Designing a minibinder against the anti-sigma factor antagonist of Xylanibacillus composti

Target sequence: MKQVKFQVRTEETEQKITIVAEGELDLSTAPKLTEVIGQSVGRTDKLLEMDLGALQYIDSTGLGVMISMLKERDRLNAGVAISNIPPKIKRLFDITGVSRFLGGSRQ

Starting binder sequence: HVETTTKTIKKSPDIEEAAFEELKEEVIKDNIDFEKTKDHIKQQLAYMFKNKLDVGFVEFESKDGDIVTYVLFPTKDGDLELTIVVEKNENQ

Backbone model:
């Protein structure tokens, strides 16, 4: 029997870098995601994608990390997307206004 | 069925404490067990203010089964905007 632990990894293709986050994103795990984002966020030659398909929980700490990533990519005029957002997390993004930082992917 | 209410917490030297007291009042009003939720509320507020986050939130299930989300937005004037979103267990 295994408990789900927070994991983050990156995948890279010619066109994009994908950060895959799974498990629970909160105060204790947010530093790991921040570190991985920091390794990729400056790569303006590619789209940066955050895949949340395996994310089970997020709190204000995790939202802060997401917003920081989105703001930095916007500052750099670089493509960014958040994909596979689970329904409960999408609801939180809509309520908290995070969705307005995703407007680039809408276009 | 979703119900949304917005109110303002005026800036003050003790705005974090004011936010906590306001959330306490609203949580009790929304039939949520404050004693079980108070430590989480304090933790999320402390983190939000220490790190100057653009938004903070807490979400709880009421004793009636409603899902209630409390969202805090700092304004440019130094106030906090509190938005309360209630998803009713039933809506007949």
């Amino acid at each position: 029997m295994k408990q789900v632990k927070f994991q983050v990894r990156t995948e890279e293709t010619e066109q994009k870098i994908t950060i895959v986050a799974e498990g629970e994103l909160d105060l204790s795990t947010a530093p790991k995601l921040t570190e991985v984002i920091g390794q990729s966020v400056g790569r303006t030659d590619k789209l940066l994608e955050m895949d949340l398909g395996a994310l089970q929980y997020i709190d204000s700490t995790g939202l802060g990390v997401m917003i920081s990533m989105l703001k930095e990519r916007d500052r750099l005029n670089a493509g960014v997307a958040i994909s596979n957002i689970p329904p409960k997390i999408k609801r939180l993004f809509d309520i908290t206004g995070v969705s307005r930082f995703l407007g680039g992917s809408r276009q | 069925h979703v119900e949304t209410t917005t109110k303002t917490i005026k800036k003050s030297p003790d705005i974090e404490e004011a936010a906590f007291e306001e959330l306490k009042e609203e949580v009790i009003k929304d039939n949520i067990d404050f004693e079980k939720t108070k430590d989480h509320i304090k933790q999320q507020l402390a983190y939000m203010f220490k790190n100057k986050l653009d938004v903070g939130f807490v979400e709880f299930e009421s004793k009636d089964g409603d899902i209630v989300t409390y969202v805090l937005f700092p304004t440019k004037d130094g106030d906090l905007e509190l938005t309360i979103v209630v998803e009713k267990n039933e809506n007949q």

All structures and binding outcomes here come from prediction, and none has been measured.

1. In the Y47H variant, the predicted interaction with the target is weakened. Y47, in the binder's second helix, rests against target L27 and T61. Histidine keeps L27 but loses T61, and binder Q44 also loses its hydrogen bond to target D59. The smaller ring probably covers this patch less well, so the starting design remains the parent sequence.

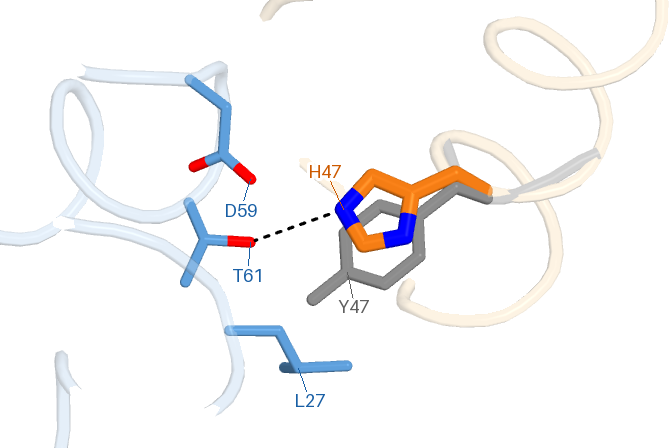
Y47H near target L27, D59 and T61, with the old binder overlaid on the new pose; the old side chain is gray, the new one orange and target residues blue. These views use one predicted model apiece and draw its polar contacts as dashes; the text follows the consensus of the predictions, so the two can differ.

2. In the presence of Q44R, modelled binding appears greatly diminished. Q44, on the same helix, lies against target D59 and hydrogen bonds to D59 and S60, including the S60 backbone. Arginine might seem a good partner for an aspartate, but the model can no longer place the binder reliably. The site likely needs the length and hydrogen-bonding pattern of glutamine, which stays.

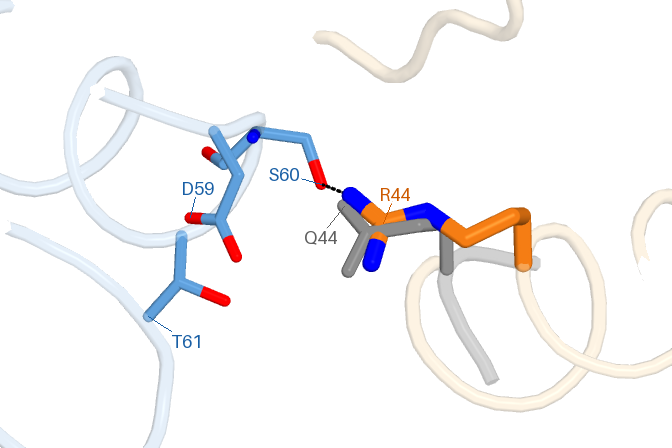
Q44R with target D59, S60 and T61.

3. The predicted affinity conferred by F57L trails that of the parent sequence by a wide margin. Binder F57, in the second strand, nestles among target D59, S60, L63, L92 and T96, and makes a backbone hydrogen bond to S60. With leucine, no dependable complex emerges. Hydrophobicity alone seems insufficient, perhaps because it takes a broad, flat ring to span these residues.

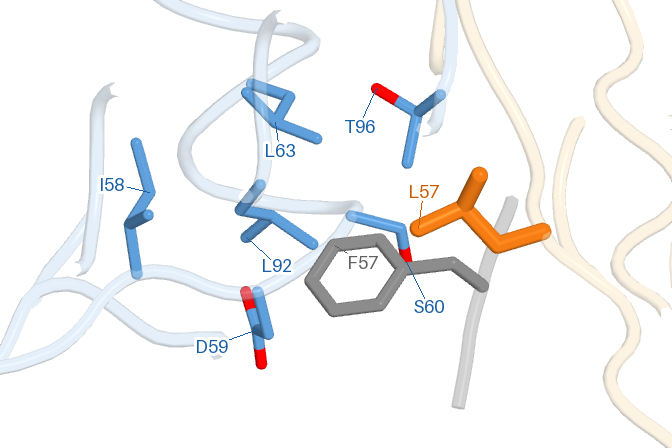
F57L among target I58, D59, S60, L63, L92 and T96.

4. The complex between the target and the E59D variant is predicted to bind far less tightly than the parent complex. Binder E59, further along the second strand, forms a salt bridge with target R91. Aspartate has the same charge on a side chain one carbon shorter, and the binding mode becomes uncertain. Reach may matter as well as charge, and glutamate is kept.

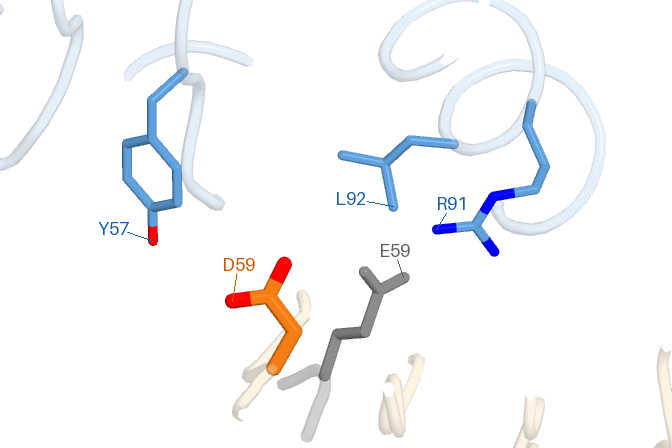
Binder E59D beside target Y57, R91 and L92.

5. In the M48F variant, the computed interaction with the target is strengthened. Neither methionine nor phenylalanine at this second-helix position touches the target consistently, so the contacts don't explain the gain. Better packing within the binder is one possibility. M48F joins the parent sequence.

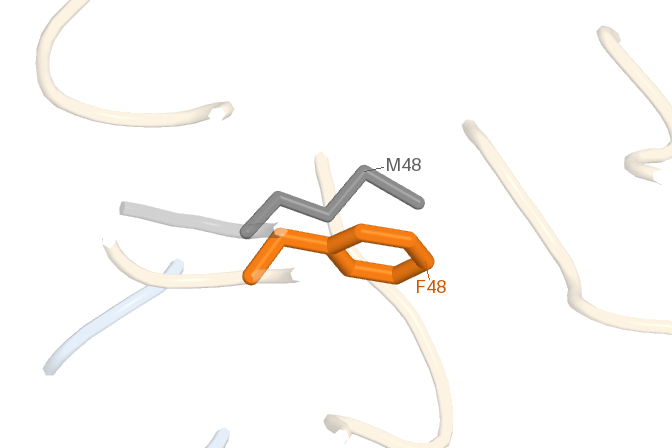
M48F, with no target residue close enough to draw.

6. In the presence of D54Y, predicted binding appears diminished. D54, in a binder loop, sits against target I67 and K71 and forms a salt bridge with the lysine. Tyrosine still touches both, but offers K71 a neutral hydrogen bond instead. The charge pairing seems to be worth more than the added aromatic surface, and D54 stays.

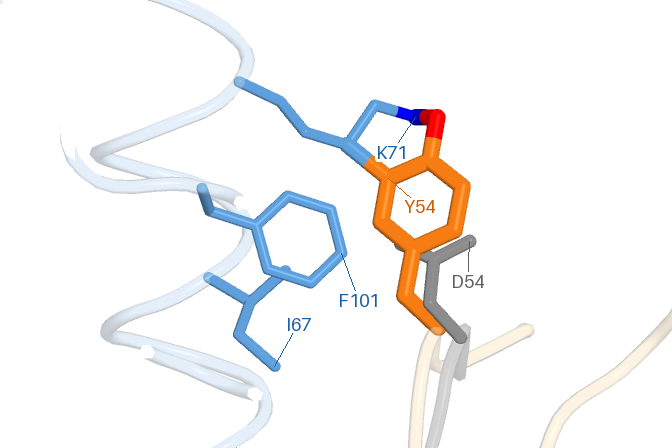
D54Y near target I67, K71 and F101.

7. The modelled affinity conferred by L53T and D54M together falls far short of the parent's. In the parent, binder L53 leans on target S60 while D54 pairs with target K71; the variant has no trustworthy bound arrangement. Methionine cannot make the salt bridge, and β-branched threonine could alter the loop's shape, but their effects can't be separated here.

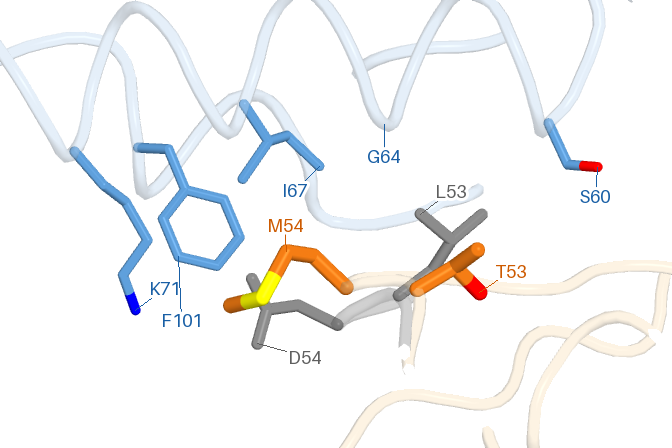
L53T and D54M with target S60, G64, I67, K71 and F101.

8. The F57V variant is expected to bind the target much less tightly than the parent sequence does. As with leucine, the model fails to settle on a complex. Valine suits a strand but is smaller still, and presumably leaves empty much of the space the ring fills between target S60, L63, L92 and T96.

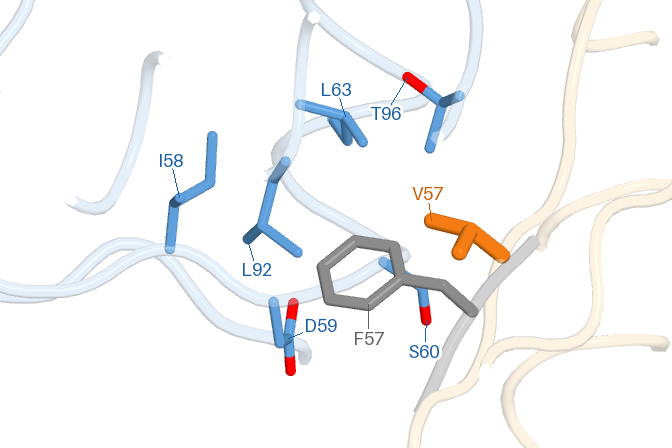
F57V among target I58, D59, S60, L63, L92 and T96.

9. In the variant carrying H1S and G56A, the predicted interaction is strengthened. Binder position 1 has no lasting target contact either way, and position 56, in the second strand, only grazes target S60 as glycine or alanine. Elsewhere, binder E87 gains a packing contact with target R91. Alanine might stiffen the strand just before F57, but neither substitution is tested alone. Both enter the parent sequence.

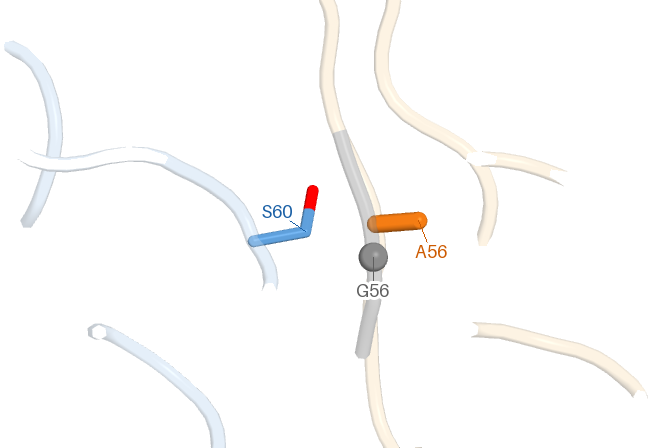
G56A next to target S60.

10. In the presence of T75R, computed binding appears essentially unaffected. Neither residue at this position in the binder's third strand engages the target consistently. The packing of binder E87 against target R91 disappears at no evident cost, which argues against it explaining the previous gain. The parent keeps T75.

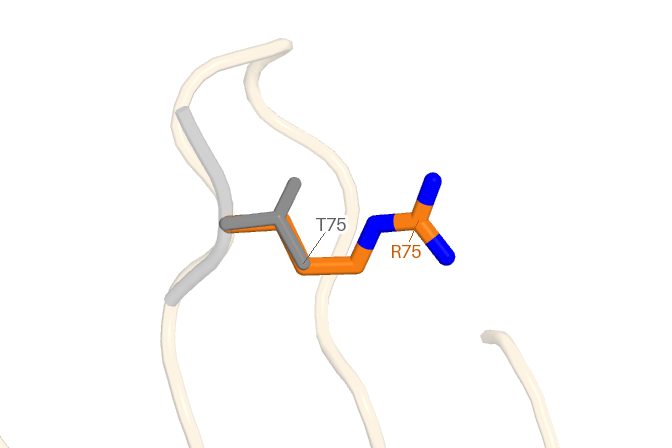
T75R, with no target residue within drawing range.

11. The affinity conferred by E59L is predicted to lie far below that of the parent sequence. Leucine removes the carboxylate that pairs with target R91, and the binder no longer docks convincingly. A nonpolar side chain is probably a poor neighbor for that positive charge.

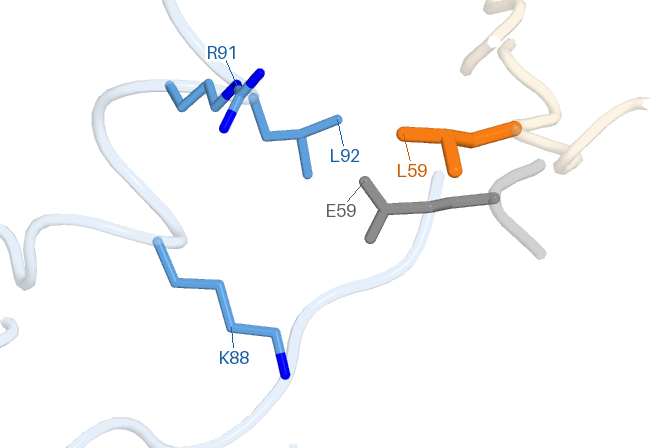
E59L beside target K88, R91 and L92.

12. The modelled complex with the I67S variant is much less tight than the parent complex. Binder I67, in the third strand, only brushes target R91, and serine does the same, so the contacts don't account for the drop. Isoleucine favors strands and may help support the sheet that faces the target. It stays.

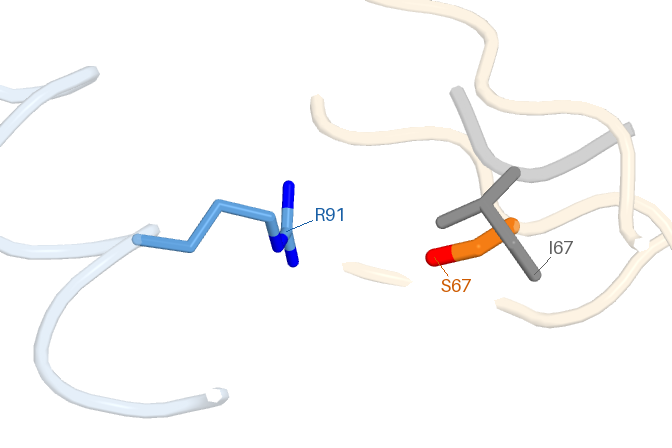
Binder I67S near target R91.

13. In the H40G variant, the predicted interaction is greatly weakened. H40, in the binder's second helix, makes only a glancing contact with target Y57, which glycine loses. Further along the helix, binder Q43 lets go of target L27, and Q44 loses both its hydrogen bond and its packing with target D59. A new contact between binder V55 and target I67 doesn't compensate. Glycine may loosen or shift the helix that presents these glutamines.

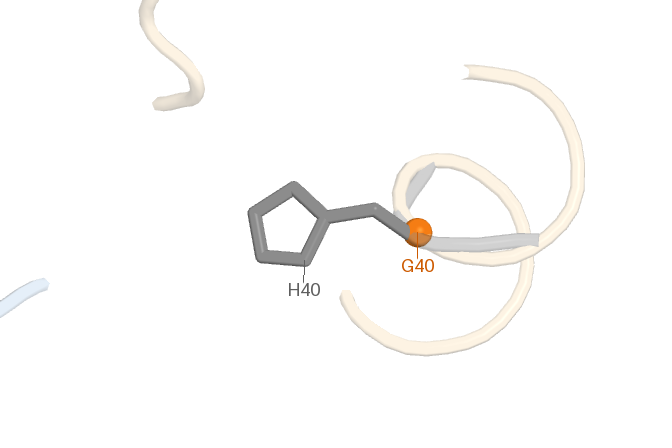
H40G, with the old binder overlaid on the new pose and no target residue near enough to show.

14. In the presence of F57Y, modelled binding appears sharply diminished. Tyrosine keeps the ring and adds only a hydroxyl, yet no reliable complex forms in the model. The site lined by target L63, L92 and T96 may have no room or partner for that group. Together with the leucine and valine results, this suggests a close fit to phenylalanine.

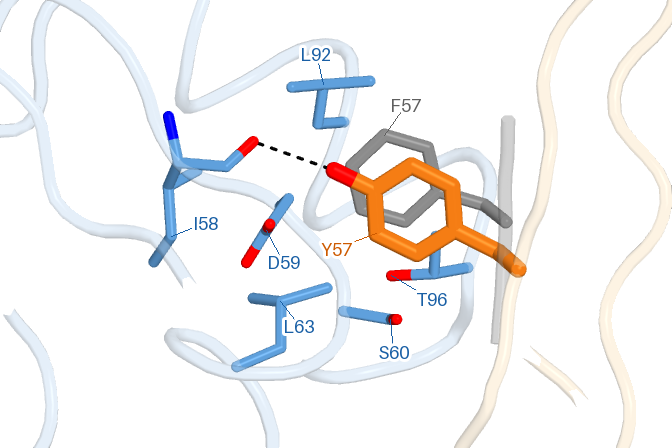
Binder F57Y among target I58, D59, S60, L63, L92 and T96.

15. The predicted affinity conferred by E59D, now on the parent containing H1S, M48F and G56A, trails that of the parent sequence. This time the salt bridge to target R91 survives, and the loss is milder than in variant 4. Aspartate can therefore reach the arginine in this background, though perhaps with poorer geometry. Glutamate is preferred in both cases.

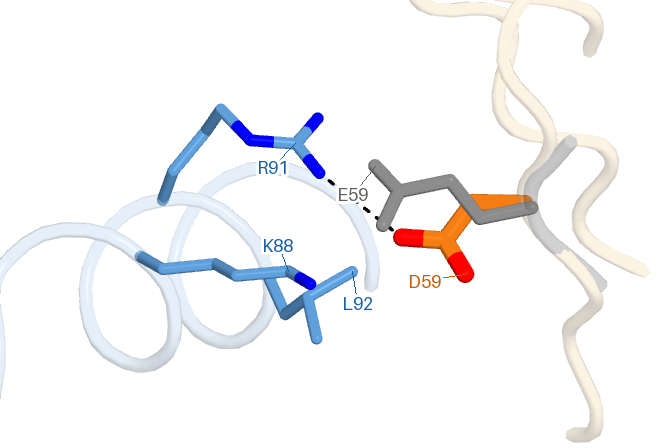
Binder E59D with target K88, R91 and L92.

16. The D79N variant is predicted to bind about as tightly as the parent sequence. This position in the binder's fourth strand makes no regular contact with the target as either residue, which may be why its charge is dispensable. The substitution is not carried forward.

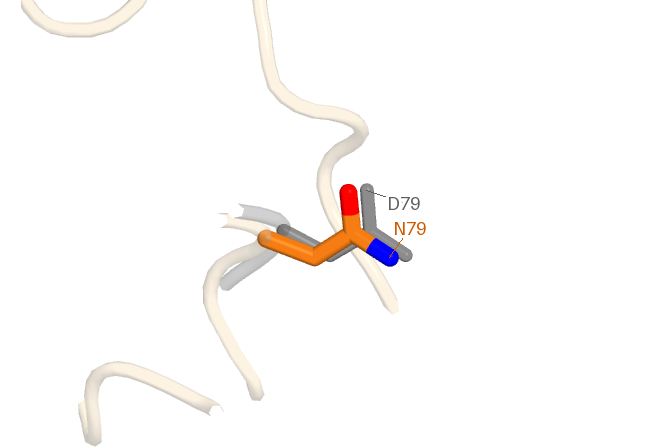
D79N, with no target residue close enough to appear.

17. In the variant combining Q44D and D54E, the computed interaction is greatly weakened. Glutamate at binder position 54 keeps the salt bridge to target K71 and also touches target I67. Aspartate at 44 loses the hydrogen bonds to target D59 and S60, retaining only a faint contact with S60. A shorter, negative side chain near target D59 is the likelier cause, although the pair is not separated. Neither is kept.

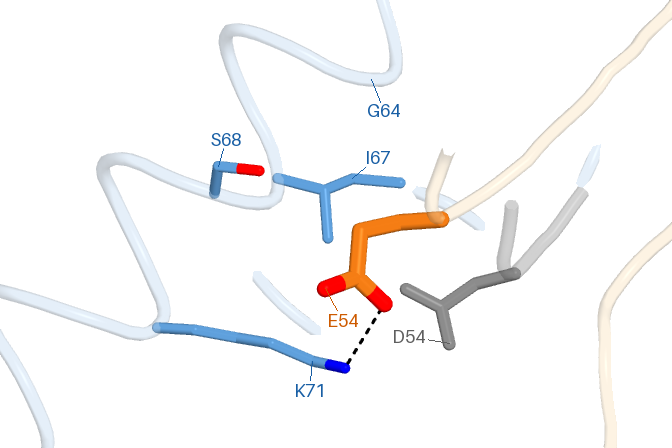
D54E with target G64, I67, S68 and K71.

18. In the presence of L53A, predicted binding appears enhanced. By this point binder L53 merely skims target S60 and G64, and alanine makes no persistent contact. Binder Y47 meanwhile gains a contact with target S60 and gives up the one with L27. Trimming the loop side chain may let the tyrosine settle closer to S60. L53A is carried forward.

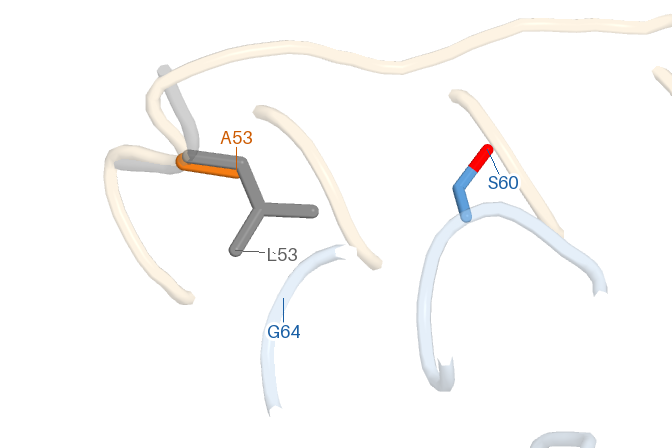
L53A near target S60 and G64.

The best design overall is variant 18, which carries H1S, M48F, L53A and G56A. It has a confidently modelled interface and is predicted to bind far better than the starting design.

Final binder sequence: SVETTTKTIKKSPDIEEAAFEELKEEVIKDNIDFEKTKDHIKQQLAYFFKNKADVAFVEFESKDGDIVTYVLFPTKDGDLELTIVVEKNENQ

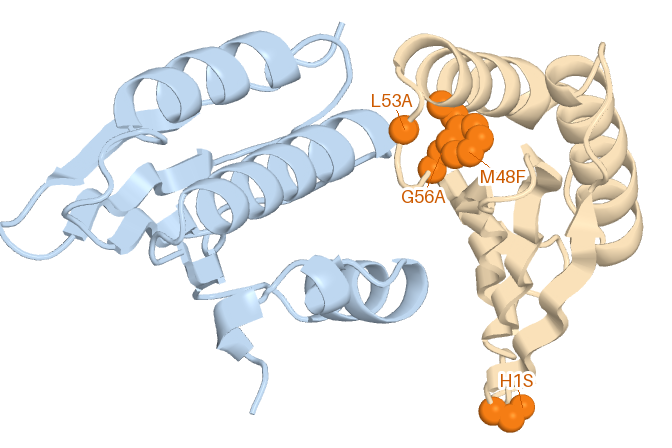
The final complex, with the target pale blue, the binder pale orange and side chains that differ from the start shown as orange spheres.

Against this target, the predictions favor phenylalanine at binder position 57, fitted among target D59, S60, L63, L92 and T96. They favor glutamine at 44 for hydrogen bonds to target D59 and S60, and tyrosine at 47 over target S60 and T61. Acidic side chains suit the target's basic residues: aspartate at 54 for K71, and glutamate at 59 for R91. The final model also has binder E87 pairing with R91, Q43 against target L27, T69 and V85 against target I95, and V55, V71 and F73 against target T96, though none of these positions is varied.

The predictions disfavor smaller or hydroxylated replacements for F57, charged residues at 44, histidine at 47, loss of the charge at 54 or 59, and shortening E59. They also disfavor glycine at binder position 40 and serine at 67, even though both sites have little direct contact. The gains come from positions that touch the target lightly or not at all: phenylalanine at 48, alanine at 53, and the H1S and G56A pair. The favored approach is to keep the main contacting side chains and adjust the residues around them.